# Reading a minibinder interface through its substitutions

The target is a bacterial succinylglutamate desuccinylase/aspartoacylase catalytic domain-containing protein.

Target sequence: MIKSVFSIDLPVLESMHIWKNRLEPLNKTGNEKRICIVSGIHGDELEGQYICYEIIRRIQTNLHLLHGIIDIYPCLNPLGIESLTRGIPAFDLDLNRCFPGNKNGDMAENAAQAIVEDILGAELCVDLHSSNIFLREIPQVRMIEENAKMLLPYAKLLNLDFVWVHPSATVQNATLTHALNSSGVPTIAVEMGTGMRITNQFGDQITEGIFCLLKELGMWDGEVITPKTPIISSEGQSEVTMVHANASGIFLPAVEHWMGIKEGEVIGDIVNSLTGEINQHILAPCGGMVFTLREYPVVNEGSLIVRILGGDFS

Starting minibinder: GFDEERFREQLEKIARYYARQGFTVRNFRLIENGDGTYDPEFDVDDASKDDDLEYELILEISQLAKQYN

Every structure and verdict here comes from computational prediction of the interface, with nothing measured.

## The loop before helix 2 and its neighbours

Is the K13E/K49A/E54Q variant predicted to bind the target more strongly than the starting design?

Prediction: No, it appears to bind more weakly, and it cannot be placed reliably on the target. In the starting binder, K13 on helix 1 hydrogen-bonds to target N246 and lies against E301, while E54 on helix 2 forms a salt bridge with target R97. Loop residue K49 makes only glancing contact. A new negative charge near target E301 and a missing one near R97 could both hurt. The starting design remains the current lead.

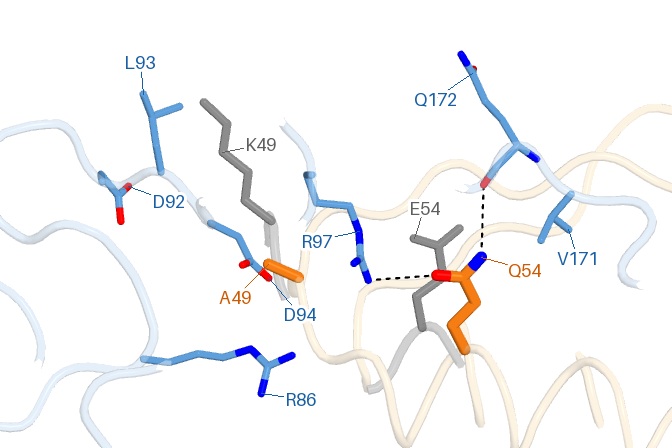
E54Q and K49A near target R86, D94 and R97, with old side chains in gray, new ones in orange and target residues in blue. The close-ups each come from a single predicted structure, whose polar contacts are dashed; some don't hold up in repeat predictions, and the text doesn't count them.

Does K49N/S62H impair modelled binding?

Prediction: No, it improves binding. Binder N49 hydrogen-bonds to the backbone of target D92 and rests against L93 and D94, a stretch the lysine only brushes. On helix 2, serine scarcely reaches target A169, whereas the larger H62 meets target T170. Either new contact may help, and both substitutions enter the current lead.

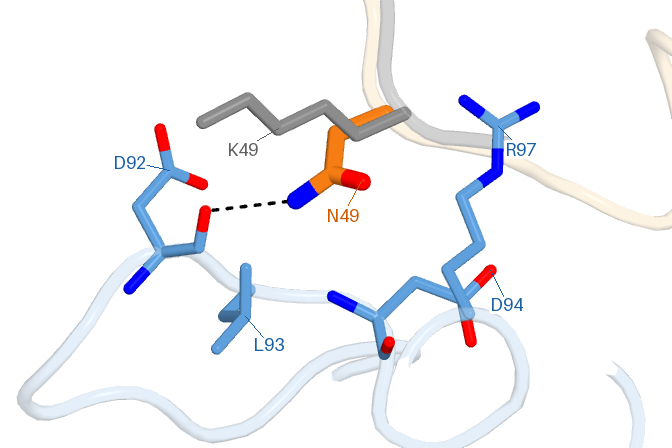
K49N beside target D92, L93, D94 and R97.

## The faces of the two helices

Would I14V/L64F make the binder better?

Prediction: Probably not; it looks much worse, with no dependable bound arrangement. Binder I14 sits against target H244, and binder L64 grazes target M242. Valine removes a carbon from the first site and phenylalanine adds a ring at the second. The ring may be hard to accommodate, but this pair cannot separate the effects.

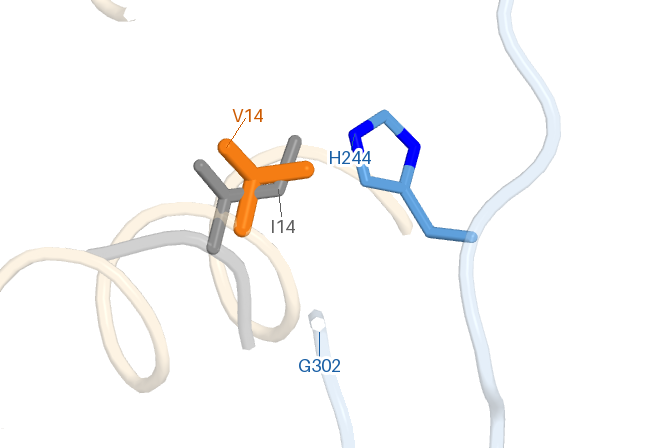
I14V next to target H244 and G302.

Is predicted binding gained or reduced with D52N/E54A/H62L?

Prediction: Reduced. Binder D52 forms a salt bridge with target R86 but lies close to the like charges of E45 and E191. Asparagine removes both the repulsion and the bridge, and hydrogen-bonds to target N132. Binder A54 gives up the bridge to target R97, and L62 trades target T170 for a faint touch on P167. Binder D51, though unchanged, loses polar links to target H42, R86 and Q172. Together these losses plausibly outweigh the relief.

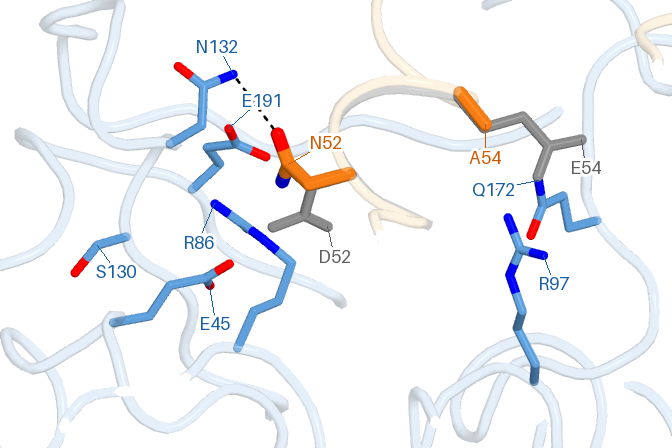
D52N and E54A among target E45, R86, R97, N132 and E191.

Is the K13P/L59F variant predicted to bind more strongly?

Prediction: No, it appears to bind far more weakly, and no trustworthy complex emerges. Proline cannot make the hydrogen bond from binder K13 to target N246, and it tends to disrupt helices. Binder L59 already fits against target R142, W164 and H166, where phenylalanine might be crowded. Either could explain the result.

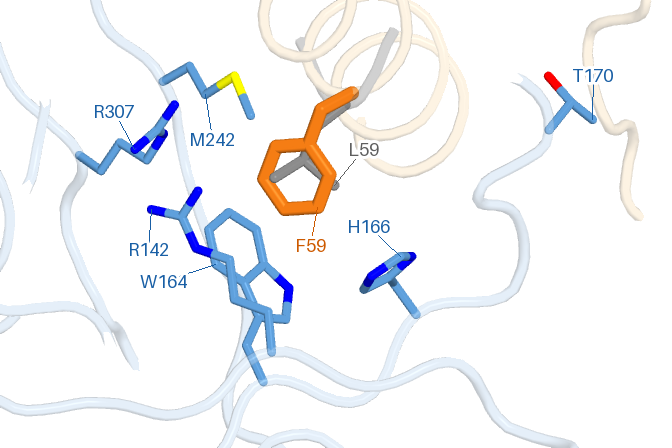
L59F facing target R142, W164 and H166.

Does D52F/Y55H/K66R impair computed binding?

Prediction: Yes, severely, leaving the binder's position uncertain. Phenylalanine at binder position 52 removes the salt bridge to target R86 and brings a nonpolar ring toward charged residues. Binder Y55 lies against target R142, H166 and Q172 and hydrogen-bonds to H166, contacts the shorter histidine may not reproduce. Binder K66 has no consistent partner here, making it a less obvious suspect.

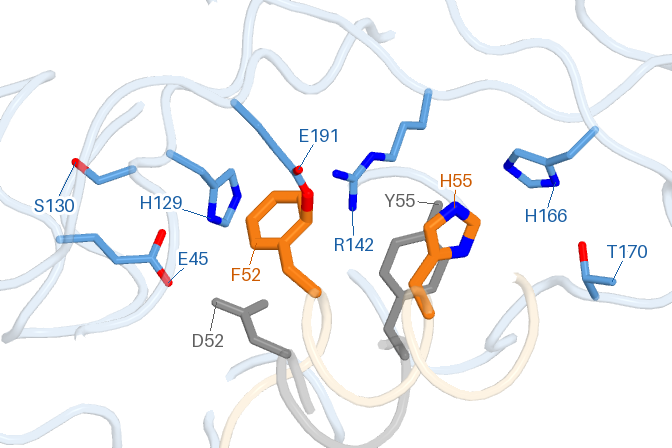
D52F and Y55H with target E45, R142, H166 and E191.

## Around target H244, D92 and E191

Would N49R/E60Y make the binder better?

Prediction: Probably not; it looks far worse and finds no convincing fit. In the current lead, N49 bonds to the backbone of target D92, while E60 nestles against target M242 and L304 and hydrogen-bonds to H244. Both replacements are larger, so they may spoil polar contacts that depend on reach and angle.

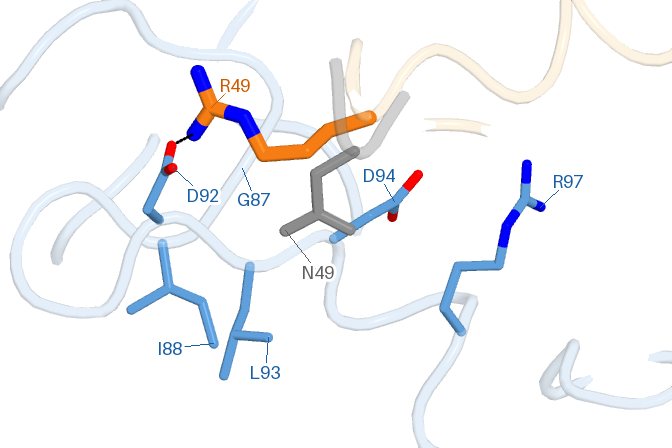
N49R near target D92, L93, D94 and R97.

Is modelled binding gained or reduced with Y17V/E60I/L64V?

Prediction: Greatly reduced, with no reliable placement. Binder Y17 hydrogen-bonds to target R294 and covers G302 and S303, and binder E60 bonds to target H244. Neither valine nor isoleucine offers a side-chain hydrogen bond. L64V shortens a residue that only skims target M242. All three replacements also branch at the beta carbon, which may strain the helices.

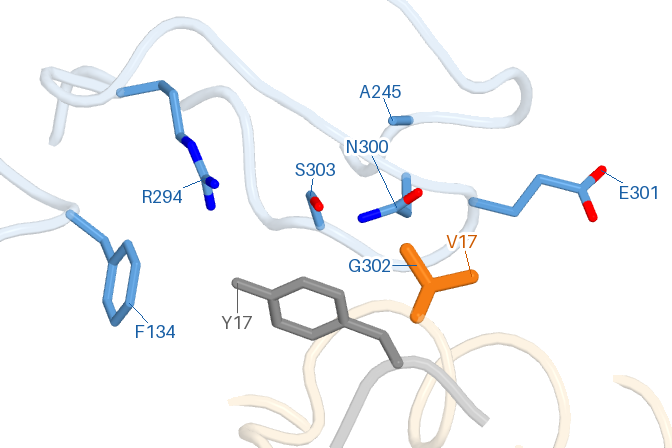
Y17V, laid onto the earlier design's pose, near target R294, G302 and S303.

Is the Q21L/D52K variant predicted to bind more strongly?

Prediction: Yes, it appears to. Reversing the charge at binder position 52 sacrifices the salt bridge to target R86 but turns repulsion from E45 and E191 into salt bridges. The lysine also hydrogen-bonds to the backbone of target S130, and binder L53 gains contact with target N132. On helix 1, L21 settles against the ring of target F134, which glutamine hardly reaches. Charge matching and nonpolar packing may both contribute, and the pair joins the current lead.

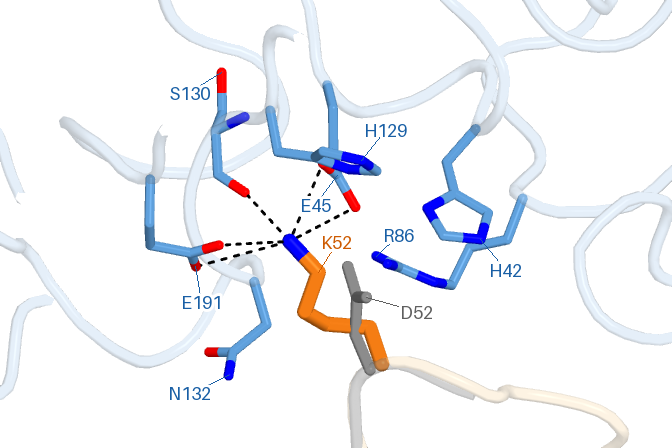
D52K among target E45, R86, S130 and E191.

Does D46S/E60R/L64F impair predicted binding?

Prediction: Yes, badly, and the complex can no longer be modelled with confidence. Serine cannot keep the salt bridge from binder D46, on strand 4, to target R97. Arginine puts a longer, positive side chain where binder E60 bonds to target H244, and F64 adds bulk near target M242. Positions 60 and 64 recur in large losses, suggesting a demanding fit, though neither is changed alone.

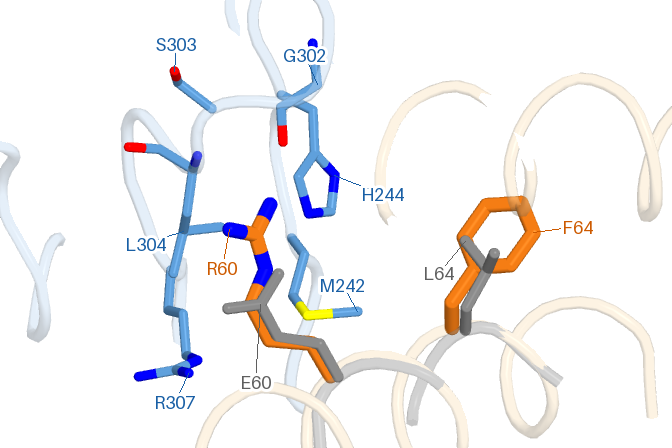
E60R and L64F, overlaid on the earlier design's pose, near target M242, H244 and L304.

## The charged surface at the start of helix 2

Would D46S/K52G make the binder better?

Prediction: Probably not; it looks unchanged. Binder S46 loses the bridge to target R97, G52 loses those to target E45 and E191, and binder L21 slips off target F134. The contacts do not explain why this costs so little. Lysine's bridges seem dispensable, so any earlier benefit at position 52 may partly reflect removing aspartate. The current lead keeps D46 and K52.

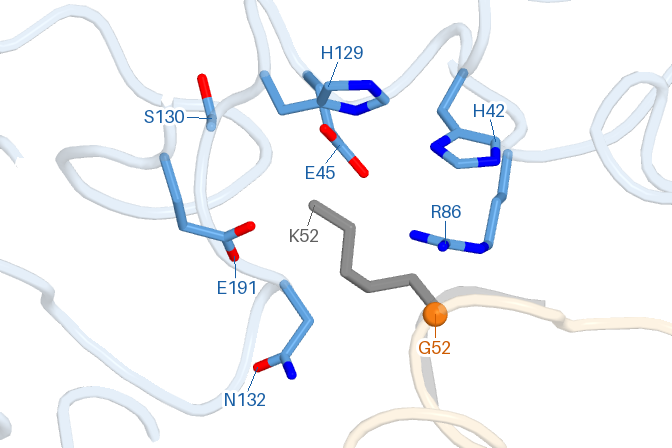
K52G beside target E45, R86, S130 and E191.

Is computed binding gained or reduced with D50Q/D51S?

Prediction: Reduced. In the binder's loop, Q50 still leans on target R86 but lacks the charge for a salt bridge. Binder S51 escapes repulsion from target D94 and hydrogen-bonds to it, yet loses the aspartate's bonds to target H42 and N96. Binder Y17 gains contact with target N300, but the acidic pair seems to suit this arginine-bearing surface better, and it stays.

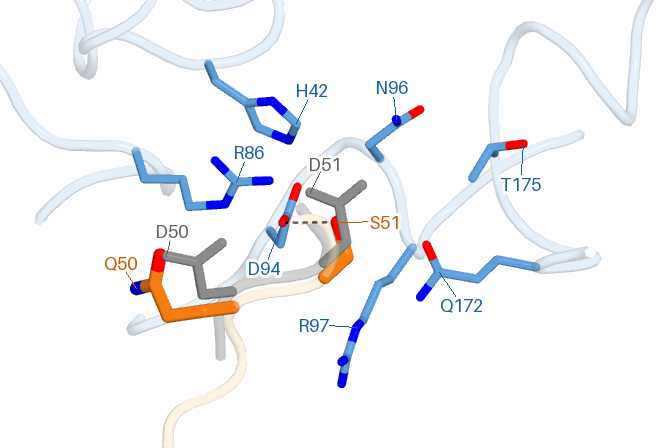
D51S and D50Q with target H42, R86, D94 and N96.

Is the N49D/K52L variant predicted to bind more strongly?

Prediction: No, it appears to bind much more weakly, without a well-defined position on the target. Binder N49 bonds to the backbone of target D92, and aspartate would bring a negative charge to that acidic stretch. Leucine replaces the lysine paired with target E45 and E191. Since glycine is tolerated there, nonpolar bulk among charges is a likelier problem than the missing bridges, though D49 could also be responsible.

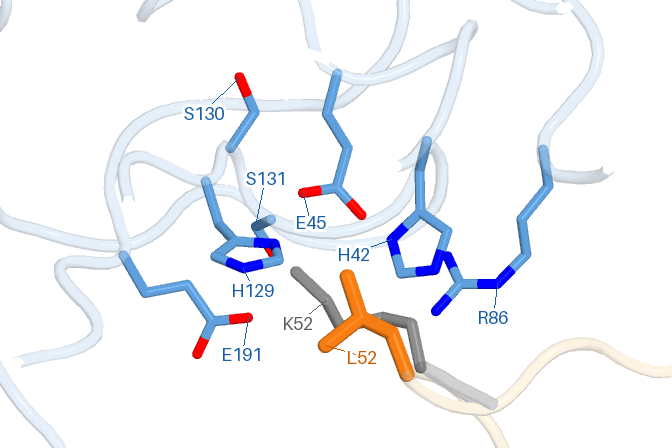
K52L near target E45, R86, H129 and E191.

Does Y55L/E56D impair modelled binding?

Prediction: Yes, binding is impaired. Binder L55 keeps contact with target Q172 but loses the tyrosine's packing against R142 and H166, along with its hydrogen bond. Binder D56 retains the bridges to target R142 and R307 and adds a bond to N132. Contacts shift elsewhere too: binder L59 gains target T170, for example, while binder L21 and L53 lose target F134 and N132. The missing ring is a plausible cause, although it is not tested alone.

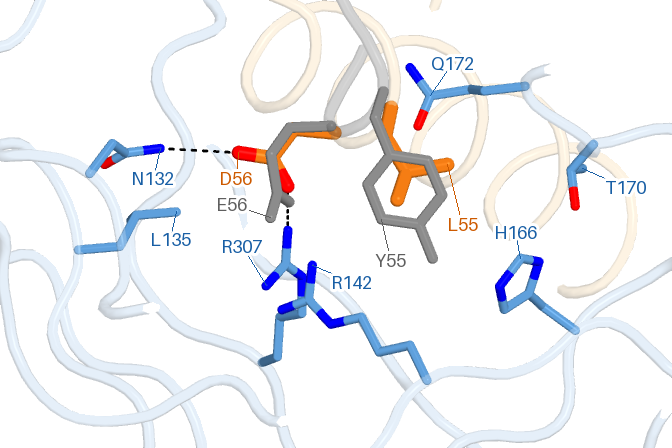
E56D and Y55L among target N132, R142, H166, Q172 and R307.

## The target's strands and the loop at N300

Would I14V/Y17E/Q63M make the binder better?

Prediction: Probably, yes. Binder E17 exchanges the tyrosine's hydrogen bond to target R294 for bonds to N300 and S303. Binder M63 keeps the glutamine's contacts with target W164 and M242 and extends to V240, a nonpolar patch that should suit methionine. Binder V14 still touches target H244, now joined by binder Q10. Valine's acceptance here casts more suspicion on L64F in the earlier I14V/L64F variant. All three substitutions pass into the current lead.

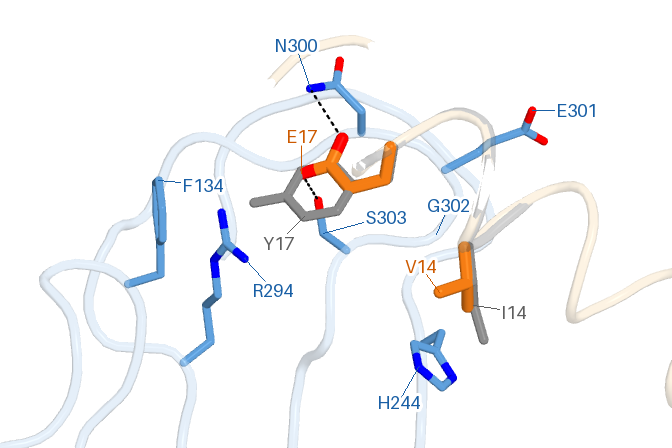
Y17E and I14V with target H244, R294, N300 and S303.

Is predicted binding gained or reduced with L11F/S48A/E60Q?

Prediction: Gained. Binder Q60, close to glutamate in shape, preserves the packing against target M242 and L304 and the hydrogen bond to H244. Binder positions 11, on helix 1, and 48, in the loop, make no lasting target contact before or after. Binder E56 gains target L135 but loses its bridge to R142, and binder E17 loses packing against target S303. These contacts leave the gain unexplained. The variant becomes the current lead.

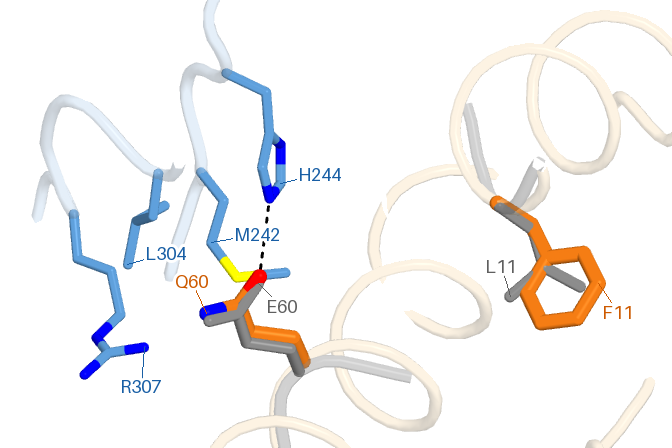
E60Q and L11F shown with target M242, H244, L304 and R307.

Is the H62S/M63Q/K66V variant predicted to bind more strongly?

Prediction: No, it appears to bind far more weakly, and its orientation is unresolved. In the current lead, H62 meets target T170, M63 covers target W164, V240 and M242, and K66 now rests on target P167. Serine and glutamine both occur at these positions in the starting design, so the size of the loss may reflect V66 or the combined weakening of this end of helix 2. None is kept.

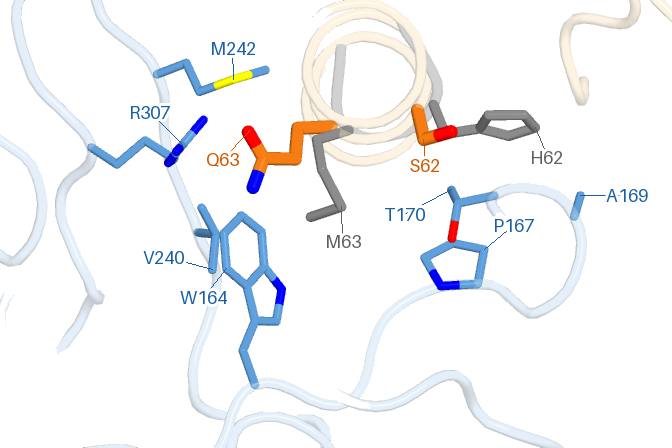
M63Q and H62S, placed on the earlier design's pose, near target W164, T170, V240 and M242.

## The whole interface

The best design overall is the one reached with L11F/S48A/E60Q, which also carries K49N/S62H, Q21L/D52K and I14V/Y17E/Q63M. It is predicted to be far better than the start, and its interface is modelled with confidence.

Final sequence: GFDEERFREQFEKVAREYARLGFTVRNFRLIENGDGTYDPEFDVDDAANDDKLEYELILQIHMLAKQYN

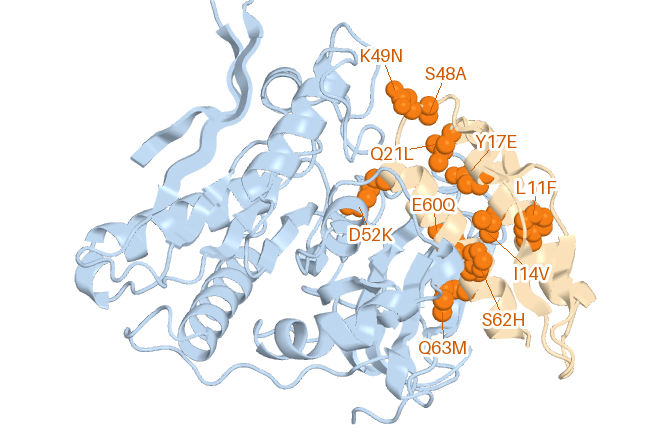
The final complex, with the target in pale blue, the binder in pale orange and side chains that differ from the start as orange spheres.

What, then, does this target want from a binder? Because substitutions come in groups, preferences at single positions are inferences. Helix 2 and the residues just before it carry most of the modelled interface. The predictions favor acidic side chains at binder positions 50, 51 and 54, near target R86, N96 and R97, and a neutral asparagine at 49 for the backbone of target D92. At binder position 52, lysine complements target E45 and E191, although a glycine variant fares comparably.

Farther along the binder, they favor tyrosine at 55 against target H166, an acid at 56 for target R307, and leucine at 59 and methionine at 63 around target W164. Glutamine or glutamate at 60 supplies a hydrogen bond to target H244, and histidine at 62 reaches target T170. Helix 1 adds K13 for target N246, a modest aliphatic residue at 14, a hydrogen-bonding side chain at 17 and leucine at 21 for target F134.

The predictions disfavor binders with nonpolar bulk at 52, arginine or aspartate at 49, phenylalanine at 59 or 64, proline in helix 1, or a residue at 60 that departs from the shape and polarity shared by glutamate and glutamine.